# Nanobody mutations against an Enterococcus faecalis DUF11 domain-containing protein

Target, the DUF11 domain-containing protein: PVVPEAKAGKLAATKTVNNAKPKLGEEIEYTISFRNTIENGILNKVVITDQLPKGLTYVKDSLTSVGDEPKPISLKETNGTITAEYPSITDTKERSIRFKVIVNEEAKAGETIL

Starting nanobody, numbered sequentially along the chain: QVQLQESGGGLVQAGGSLRLSCAASGTTVSSYTMGWYRQAPGKEREFVAAITPRGRTGYADSVKGRFTISRDNAKNTVYLQMNSLKPEDTAVYYCAVIKPDSGGRYAELYWGQGTQVTVSS

Here is the predicted structure of the unmutated complex.
Amino acid sequence: PVVPEAKAGKLAATKTVNNAKPKLGEEIEYTISFRNTIENGILNKVVITDQLPKGLTYVKDSLTSVGDEPKPISLKETNGTITAEYPSITDTKERSIRFKVIVNEEAKAGETIL
Amino acid sequence: QVQLQESGGGLVQAGGSLRLSCAASGTTVSSYTMGWYRQAPGKEREFVAAITPRGRTGYADSVKGRFTISRDNAKNTVYLQMNSLKPEDTAVYYCAVIKPDSGGRYAELYWGQGTQVTVSS
Repeated sequence: PVVPEAKAGKLAATKTVNNAKPKLGEEIEYTISFRNTIENGILNKVVITDQLPKGLTYVKDSLTSVGDEPKPISLKETNGTITAEYPSITDTKERSIRFKVIVNEEAKAGETIL
Repeated sequence: QVQLQESGGGLVQAGGSLRLSCAASGTTVSSYTMGWYRQAPGKEREFVAAITPRGRTGYADSVKGRFTISRDNAKNTVYLQMNSLKPEDTAVYYCAVIKPDSGGRYAELYWGQGTQVTVSS
């Protein structure tokens, strides 16, 4: 007899920004979206990290999650690094984290920031 | 403690001009980046202009060449001169100051109450 084994999931993730060519002093918002792409697959641990470049300053308390349960176990900013950790994901629904940054004076004029 | 009070909004015909003022208390306009944002009905707040402590300026593409941000340090006031106004400039305009938080690492934004600008065609 064949006992169904838990199927491995596959993570797909994207990072977008509401303005890729922001101006000095402008507040912009990043969205990092992810999903399991395997029907009936399981992602046992999802860890998202993102390192902000020097030209961007994190806006205090702006980091949030969007999407269905489960919610993240951990969602934090430390020293310019955004980190989100999720428990097991067993569906294929999209989930996102969002945060805001300000373009500071270390950003070069006209430079695209991603 | 930081308070920002905008003034100078109103109704103006297309092609006209307005000057917005943002009087600050509890902060010094020359010490931090000051900005103007606007929000039209049904839309998210969008960036208009900013001026840094060193006097560098940034403008949204939609207003560059028509709007000028400036400040008067003696009056602790920031201005937005808006020329060649268009109906799509209609919005509530907000002044903001960007300060470091208590730990000095993060930005905190403080907002004014807003002033309505209406540009009729």

All structures and binding effects described here are predicted by computation, and none has been measured.

## p.Arg54Lys + p.Tyr106Phe

The binder's CDR2 Arg54 touches target Glu105, while CDR3 Tyr106 lies against target Tyr58, Lys60 and Glu77, hydrogen-bonding to the last. What do two conservative mutations do?

The predicted effect is negative, and the starting design remains the baseline. The mutant cannot be placed reliably on the target, so contacts offer no explanation.

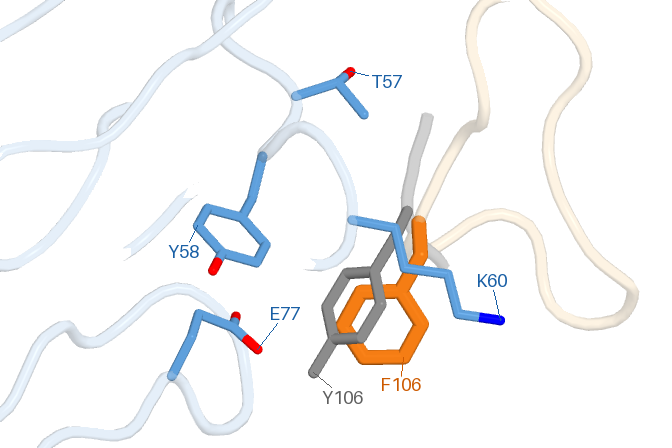
Binder p.Tyr106Phe overlaid on the earlier pose, with the old side chain gray, the new orange, and target Tyr58, Lys60 and Glu77 blue. Here and below, any dashes link polar atoms that lie close in one sampled model; the description keeps to bonds found in a majority of the models.

## p.Thr33Ile + p.Leu109Ile

CDR1 Thr33 grazes target Gly25, and CDR3 Leu109 rests on target Val59 and Ile102. How does isoleucine fare at both?

The predicted effect is positive, making this mutant the baseline. Ile109 keeps both partners, Ile33 also brushes target Ile102, Val103 and Asn104, and binder Arg54 gains a salt bridge to target Glu105. Extra nonpolar coverage may be what helps.

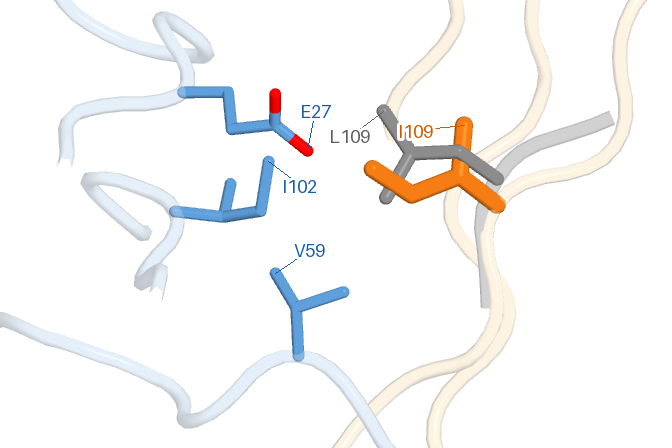
Binder p.Leu109Ile beside target Glu27, Val59 and Ile102.

## p.Arg56Asn + p.Asp101Leu

CDR2 Arg56 leans on target Leu24 and hydrogen-bonds to the target's Glu105 backbone, while CDR3 Asp101 has no lasting partner. What follows from replacing them?

This pair has a negative predicted effect and is dropped. Asn56 hydrogen-bonds to Glu105 but leaves Leu24, and Leu101 only skims target Lys60. Asparagine may be too short to serve both of arginine's partners.

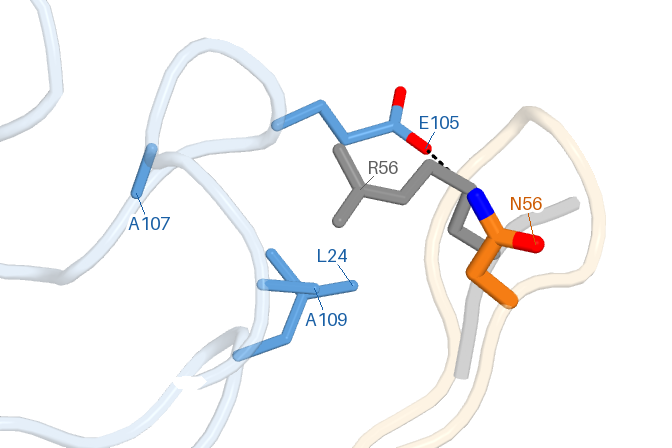
Binder p.Arg56Asn near target Leu24 and Glu105.

## p.Tyr106Ser + p.Ala107Val

In CDR3, Tyr106 contacts target Tyr58 and Lys60, and Ala107 pairs with both through backbone hydrogen bonds. What if one shrinks and the other grows?

The predicted effect is positive, and both mutations enter the baseline. Ser106 still touches Tyr58. Val107 preserves the backbone pairing and adds target Thr57, Val59 and Ile102, plausibly because branched, nonpolar valine suits this strand edge.

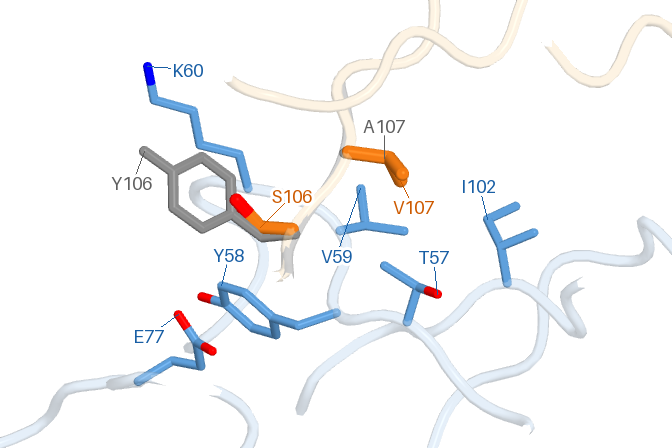
Binder p.Tyr106Ser + p.Ala107Val along target Thr57 to Lys60.

## p.Thr52Val + p.Tyr59Met + p.Ile109Leu

CDR2 Thr52 touches target Leu24 and hydrogen-bonds to target Glu105, and CDR2 Tyr59 grazes target Lys23. Binder Ile109 now meets target Glu27, Val59 and Ile102. Does changing all three matter?

The predicted effect is neutral, so the baseline stands. Val52 keeps its packing without the hydrogen bond, Met59 stays peripheral, and Leu109 loses only Glu27, which forms a salt bridge with binder Arg45. Preserved nonpolar packing may explain the tolerance.

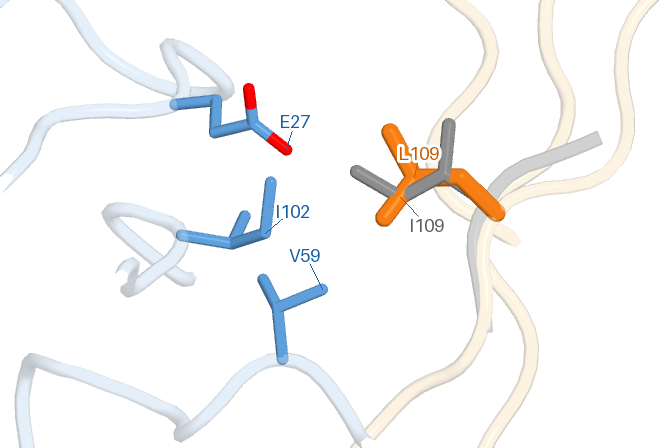
Binder p.Ile109Leu facing target Glu27, Val59 and Ile102.

## p.Ile98Thr + p.Arg105Lys + p.Val107Leu

Within CDR3, Ile98 touches target Ile102, and Val107 covers target Thr57, Val59 and Ile102. Binder Arg105 hydrogen-bonds to the target backbone at Pro53 and Leu56 and contacts Asn79 and Gly80. How does this trio fare?

A large negative effect is predicted, and the baseline is unchanged. Thr98 scarcely reaches Ile102, Lys105 retains only Asn79, and Leu107 loses Val59. Lysine probably cannot reproduce arginine's spread of hydrogen bonds, though any of these losses could matter.

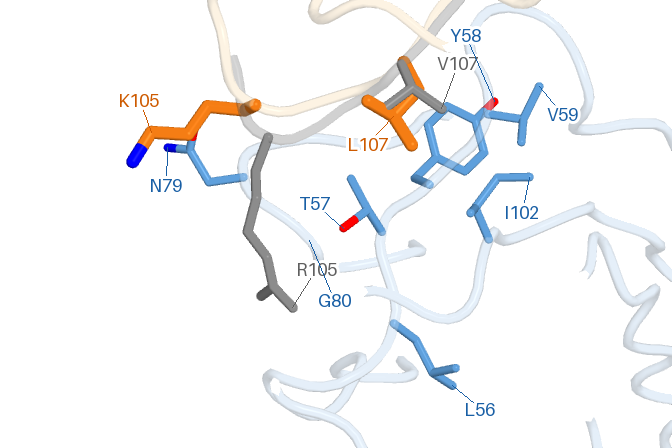
Binder p.Arg105Lys + p.Val107Leu among target Leu56, Val59, Asn79 and Gly80.

## p.Pro53Tyr + p.Thr57Tyr

CDR2 Pro53 and Thr57 lightly brush target Glu105 and Leu24, respectively. What do two aromatic rings change?

The prediction is neutral, and neither is kept. Both tyrosines remain at the fringe, suggesting that their added bulk finds little target surface to cover.

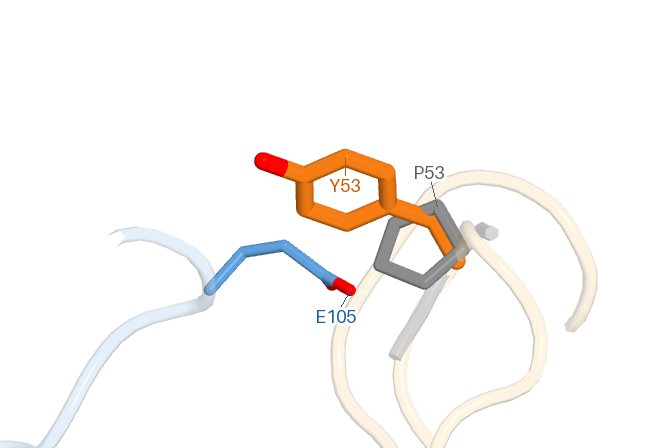
Binder p.Pro53Tyr beside target Glu105.

## p.Asp101Lys + p.Val107Met

In this baseline, binder Asp101 forms a salt bridge with target Lys60, while binder Val107 sits against target Thr57, Val59 and Ile102. What comes of a charge reversal and a longer side chain?

The predicted effect is strongly negative, and the mutant is discarded. No dependable bound arrangement emerges, leaving repulsion from Lys60 and crowding by methionine as conjectures.

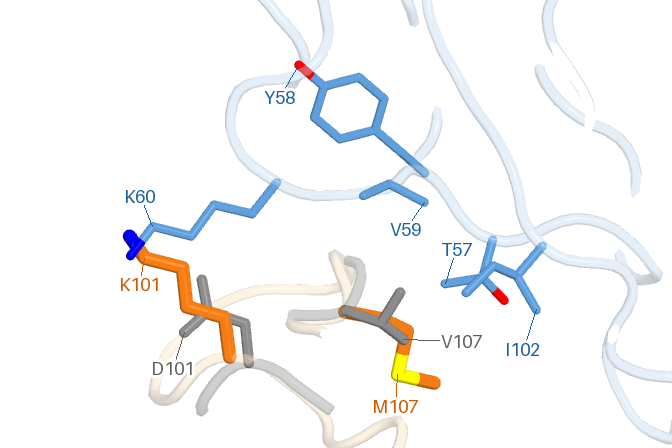
Binder p.Asp101Lys + p.Val107Met with target Val59, Lys60 and Ile102.

## p.Arg54Phe + p.Ile98Leu + p.Ile109Val

Binder Arg54 contacts target Glu105. Binder Ile98 and Ile109 share target Ile102, with Ile109 also reaching target Glu27 and Val59. How do three nonpolar replacements perform?

Their predicted effect is negative, so none is retained. Phe54 and Leu98 hold their partners, but Val109 keeps only Val59. Valine may be too short to span the hydrophobic patch.

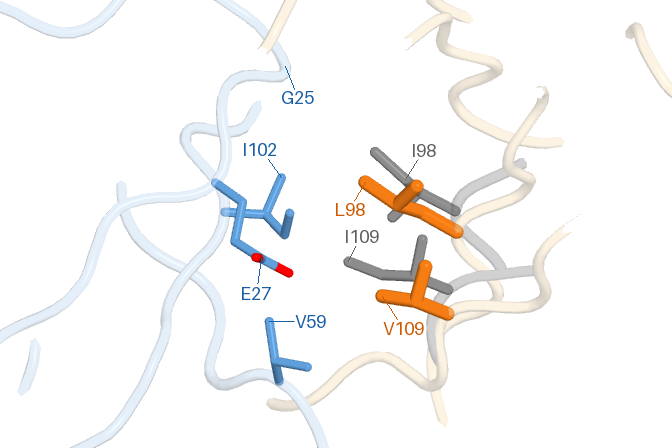
Binder p.Ile98Leu + p.Ile109Val near target Glu27, Val59 and Ile102.

## p.Gly58Tyr + p.Ile98Val

CDR2 Gly58 hardly contacts target Leu24, and binder Ile98 rests on target Ile102. What happens when the first gains a ring and the second is trimmed?

The baseline stays, as the predicted effect is negative. Tyr58 reaches target Leu24 and Ala109, and Val98 retains Ile102. However, binder Ala50 loses target Gly25, and binder Thr52 loses its hydrogen bond to target Glu105, suggesting that the ring displaces CDR2.

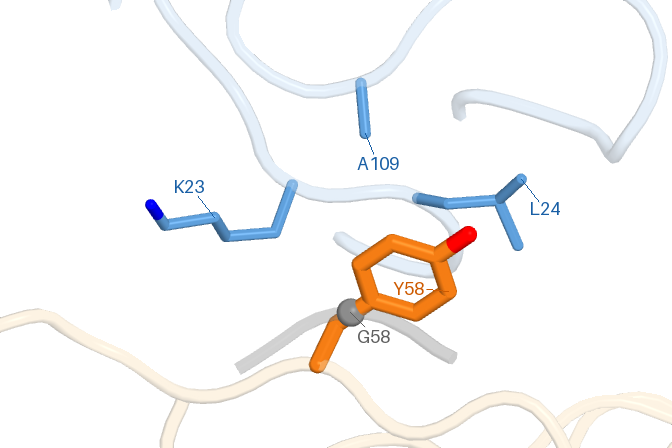
Binder p.Gly58Tyr beside target Lys23, Leu24 and Ala109.

## p.Pro53Arg + p.Arg56Tyr

Binder Pro53 grazes target Glu105, while binder Arg56 links that residue's backbone with target Leu24. What if the arginine changes position?

A negative effect is predicted, and both mutations are set aside. Arg53 bonds to Glu105 through its own backbone, but Tyr56 merely skims Leu24, which binder Thr52 also releases. The new bond apparently cannot offset these losses.

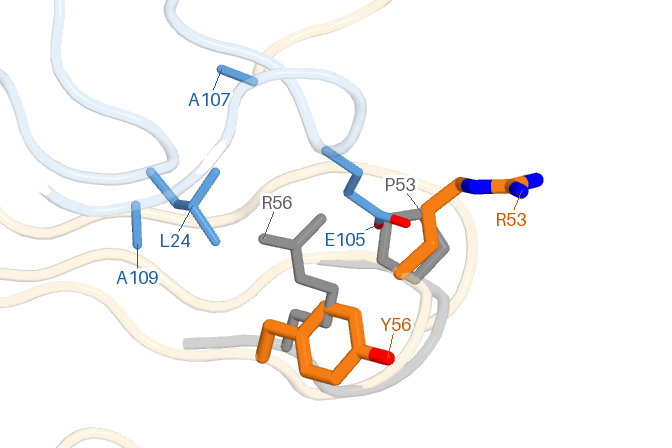
Binder p.Pro53Arg + p.Arg56Tyr around target Leu24 and Glu105.

## p.Thr57His + p.Tyr59Phe

Binder Thr57 and Tyr59 make glancing contact with target Leu24 and Lys23, respectively. How sensitive are these CDR2 positions?

The predicted effect is neutral, leaving the baseline in place. His57 and Phe59 touch just as lightly, so these side chains probably contribute little.

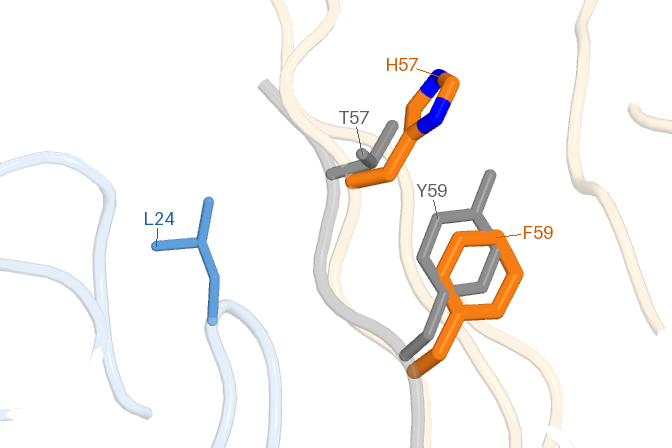
Binder p.Thr57His + p.Tyr59Phe near target Leu24.

## p.Arg54Ile + p.Val107Leu + p.Ile109Asn

Binder Arg54 meets target Glu105, and binder Val107 and Ile109 both cover target Val59 and Ile102. What results from replacing them together?

The mutant is rejected, with a large negative predicted effect. Its placement is too uncertain to reveal contacts, but polar asparagine plausibly suits the hydrophobic patch poorly, and leucine at 107 may fit awkwardly.

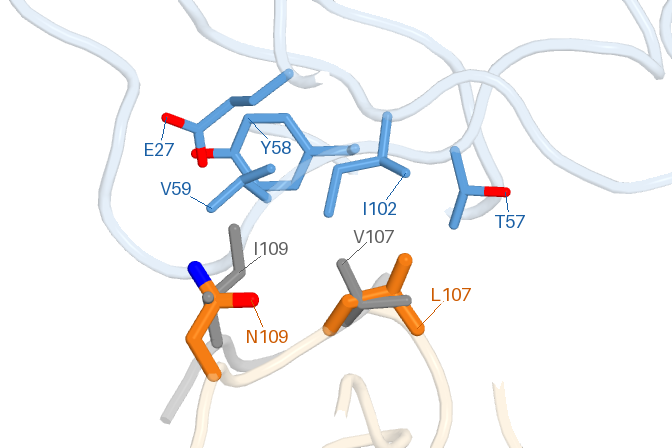
Binder p.Val107Leu + p.Ile109Asn with target Thr57, Val59 and Ile102.

## p.Pro100Ala + p.Val107Ala + p.Glu108Arg

CDR3 Pro100 has no persistent partner, binder Val107 lies along target Thr57 to Lys60, and binder Glu108 touches target Lys60. What do two alanines and a charge reversal bring?

The predicted effect is positive, and all three join the baseline. Arg108 forms a salt bridge with target Asp61 despite the nearby positive Lys60. Ala107 keeps only the backbone pairing, Ala100 stays free, and binder Gly104 gains a backbone hydrogen bond to target Thr57. The loop may settle more favorably, but no single mutation can be credited.

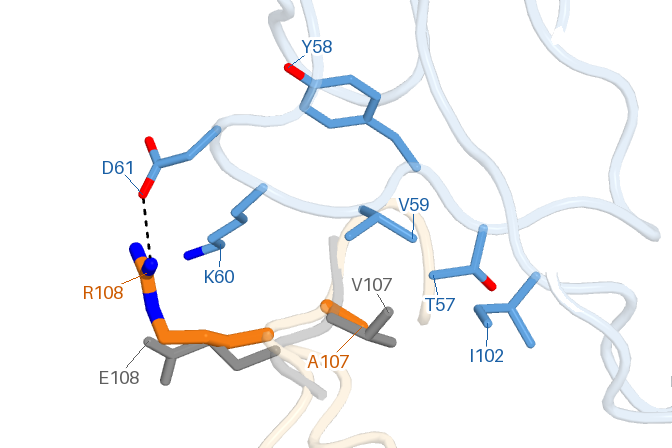
Binder p.Val107Ala + p.Glu108Arg along target Thr57 to Asp61.

## p.Arg54Gly + p.Arg108Lys + p.Ile109Pro

Binder Arg54 contacts target Glu105, Arg108 engages target Lys60 and Asp61, and Ile109 spans target Val59 and Ile102. How do shorter residues compare?

They are not adopted, since the predicted effect is negative. Gly54 keeps just a backbone hydrogen bond, Lys108 lacks the salt bridge, and Pro109 loses Ile102. Reduced packing is a likely cause.

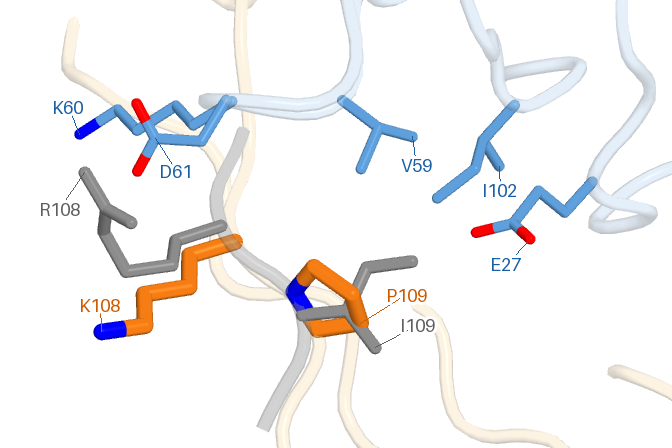
Binder p.Arg108Lys + p.Ile109Pro near target Val59, Lys60, Asp61 and Ile102.

## p.Pro53Arg + p.Gly58Trp

Binder Pro53 now rests on target Glu105, while binder Gly58 skims target Leu24. What does enlarging both do?

The predicted effect is strongly negative, and the baseline holds. Trp58 presses on Leu24, but Arg53 scarcely reaches Glu105. Binder Ala50 again loses target Gly25, and framework Tyr37 shifts its hydrogen bond from the target's Glu27 backbone to Gly25. Bulk at 58 may push the binder out of position.

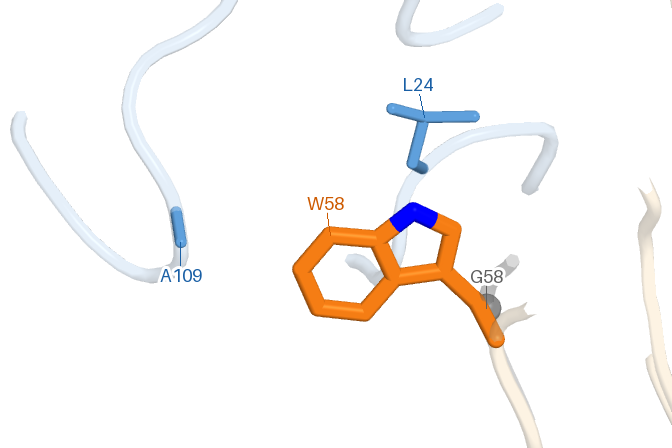
Binder p.Gly58Trp beside target Leu24 and Ala109.

## p.Ile98Val + p.Arg108Gly

Binder Ile98 touches target Ile102, and binder Arg108 contacts target Lys60 and Asp61. What if one side chain is shortened and the other removed?

A neutral effect is predicted, so the baseline is retained. Val98 still meets Ile102, while Gly108 only brushes Lys60. The salt bridge seems dispensable, perhaps because removing arginine also relieves repulsion from Lys60.

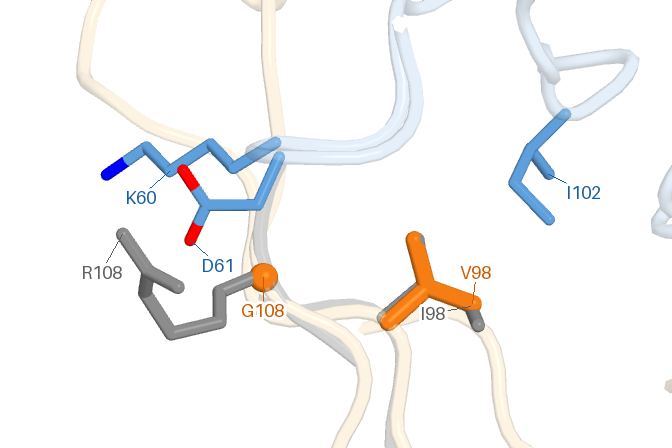
Binder p.Ile98Val + p.Arg108Gly with target Lys60, Asp61 and Ile102.

## p.Thr33Ile + p.Pro100Ala + p.Tyr106Ser + p.Glu108Arg + p.Leu109Ile

The best design carries these mutations, with position 107 back at alanine. Its interface is confidently modelled, and the predicted effect relative to the start is strongly positive.

Final nanobody: QVQLQESGGGLVQAGGSLRLSCAASGTTVSSYIMGWYRQAPGKEREFVAAITPRGRTGYADSVKGRFTISRDNAKNTVYLQMNSLKPEDTAVYYCAVIKADSGGRSARIYWGQGTQVTVSS

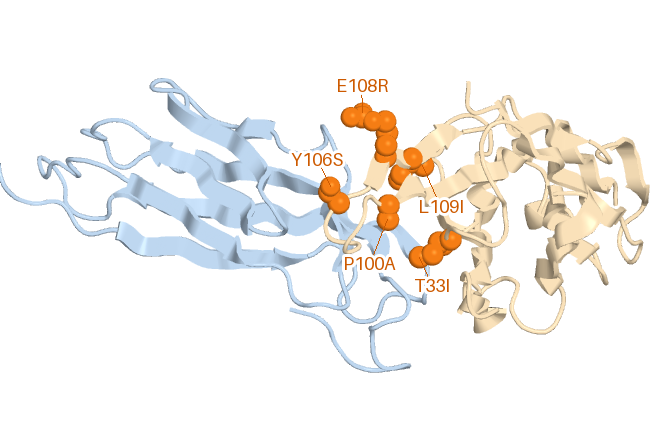
The final complex, with the target pale blue, the binder pale orange and side chains differing from the start as orange spheres.

The predictions favor a CDR3 whose backbone pairs with the target strand at Tyr58 and Lys60, using alanine or valine at binder position 107. Beside it, the target's Val59 and Ile102 patch suits isoleucine or leucine at 109 and isoleucine, or possibly valine, at 98. Binder Arg105 supplies hydrogen bonds to the target backbone, serine suffices at 106, and 108 need not be charged.

Around the target's Leu24 and Glu105 loops, the favored binder has Ile33, a long hydrogen-bonding Arg56 and a tiny Gly58, while 57 and 59 tolerate change. Its framework also contributes: Tyr37 bonds to the target's Glu27 backbone, Phe47 covers target Lys23, Gly25 and Glu26, and binder Asp61 pairs with target Lys23.

The predictions disfavor bulky aromatics at binder position 58, leucine or methionine at 107, short or polar residues at 109, and replacing the arginines at 54, 56 or 105. Because every mutant combines mutations, each preference remains an inference.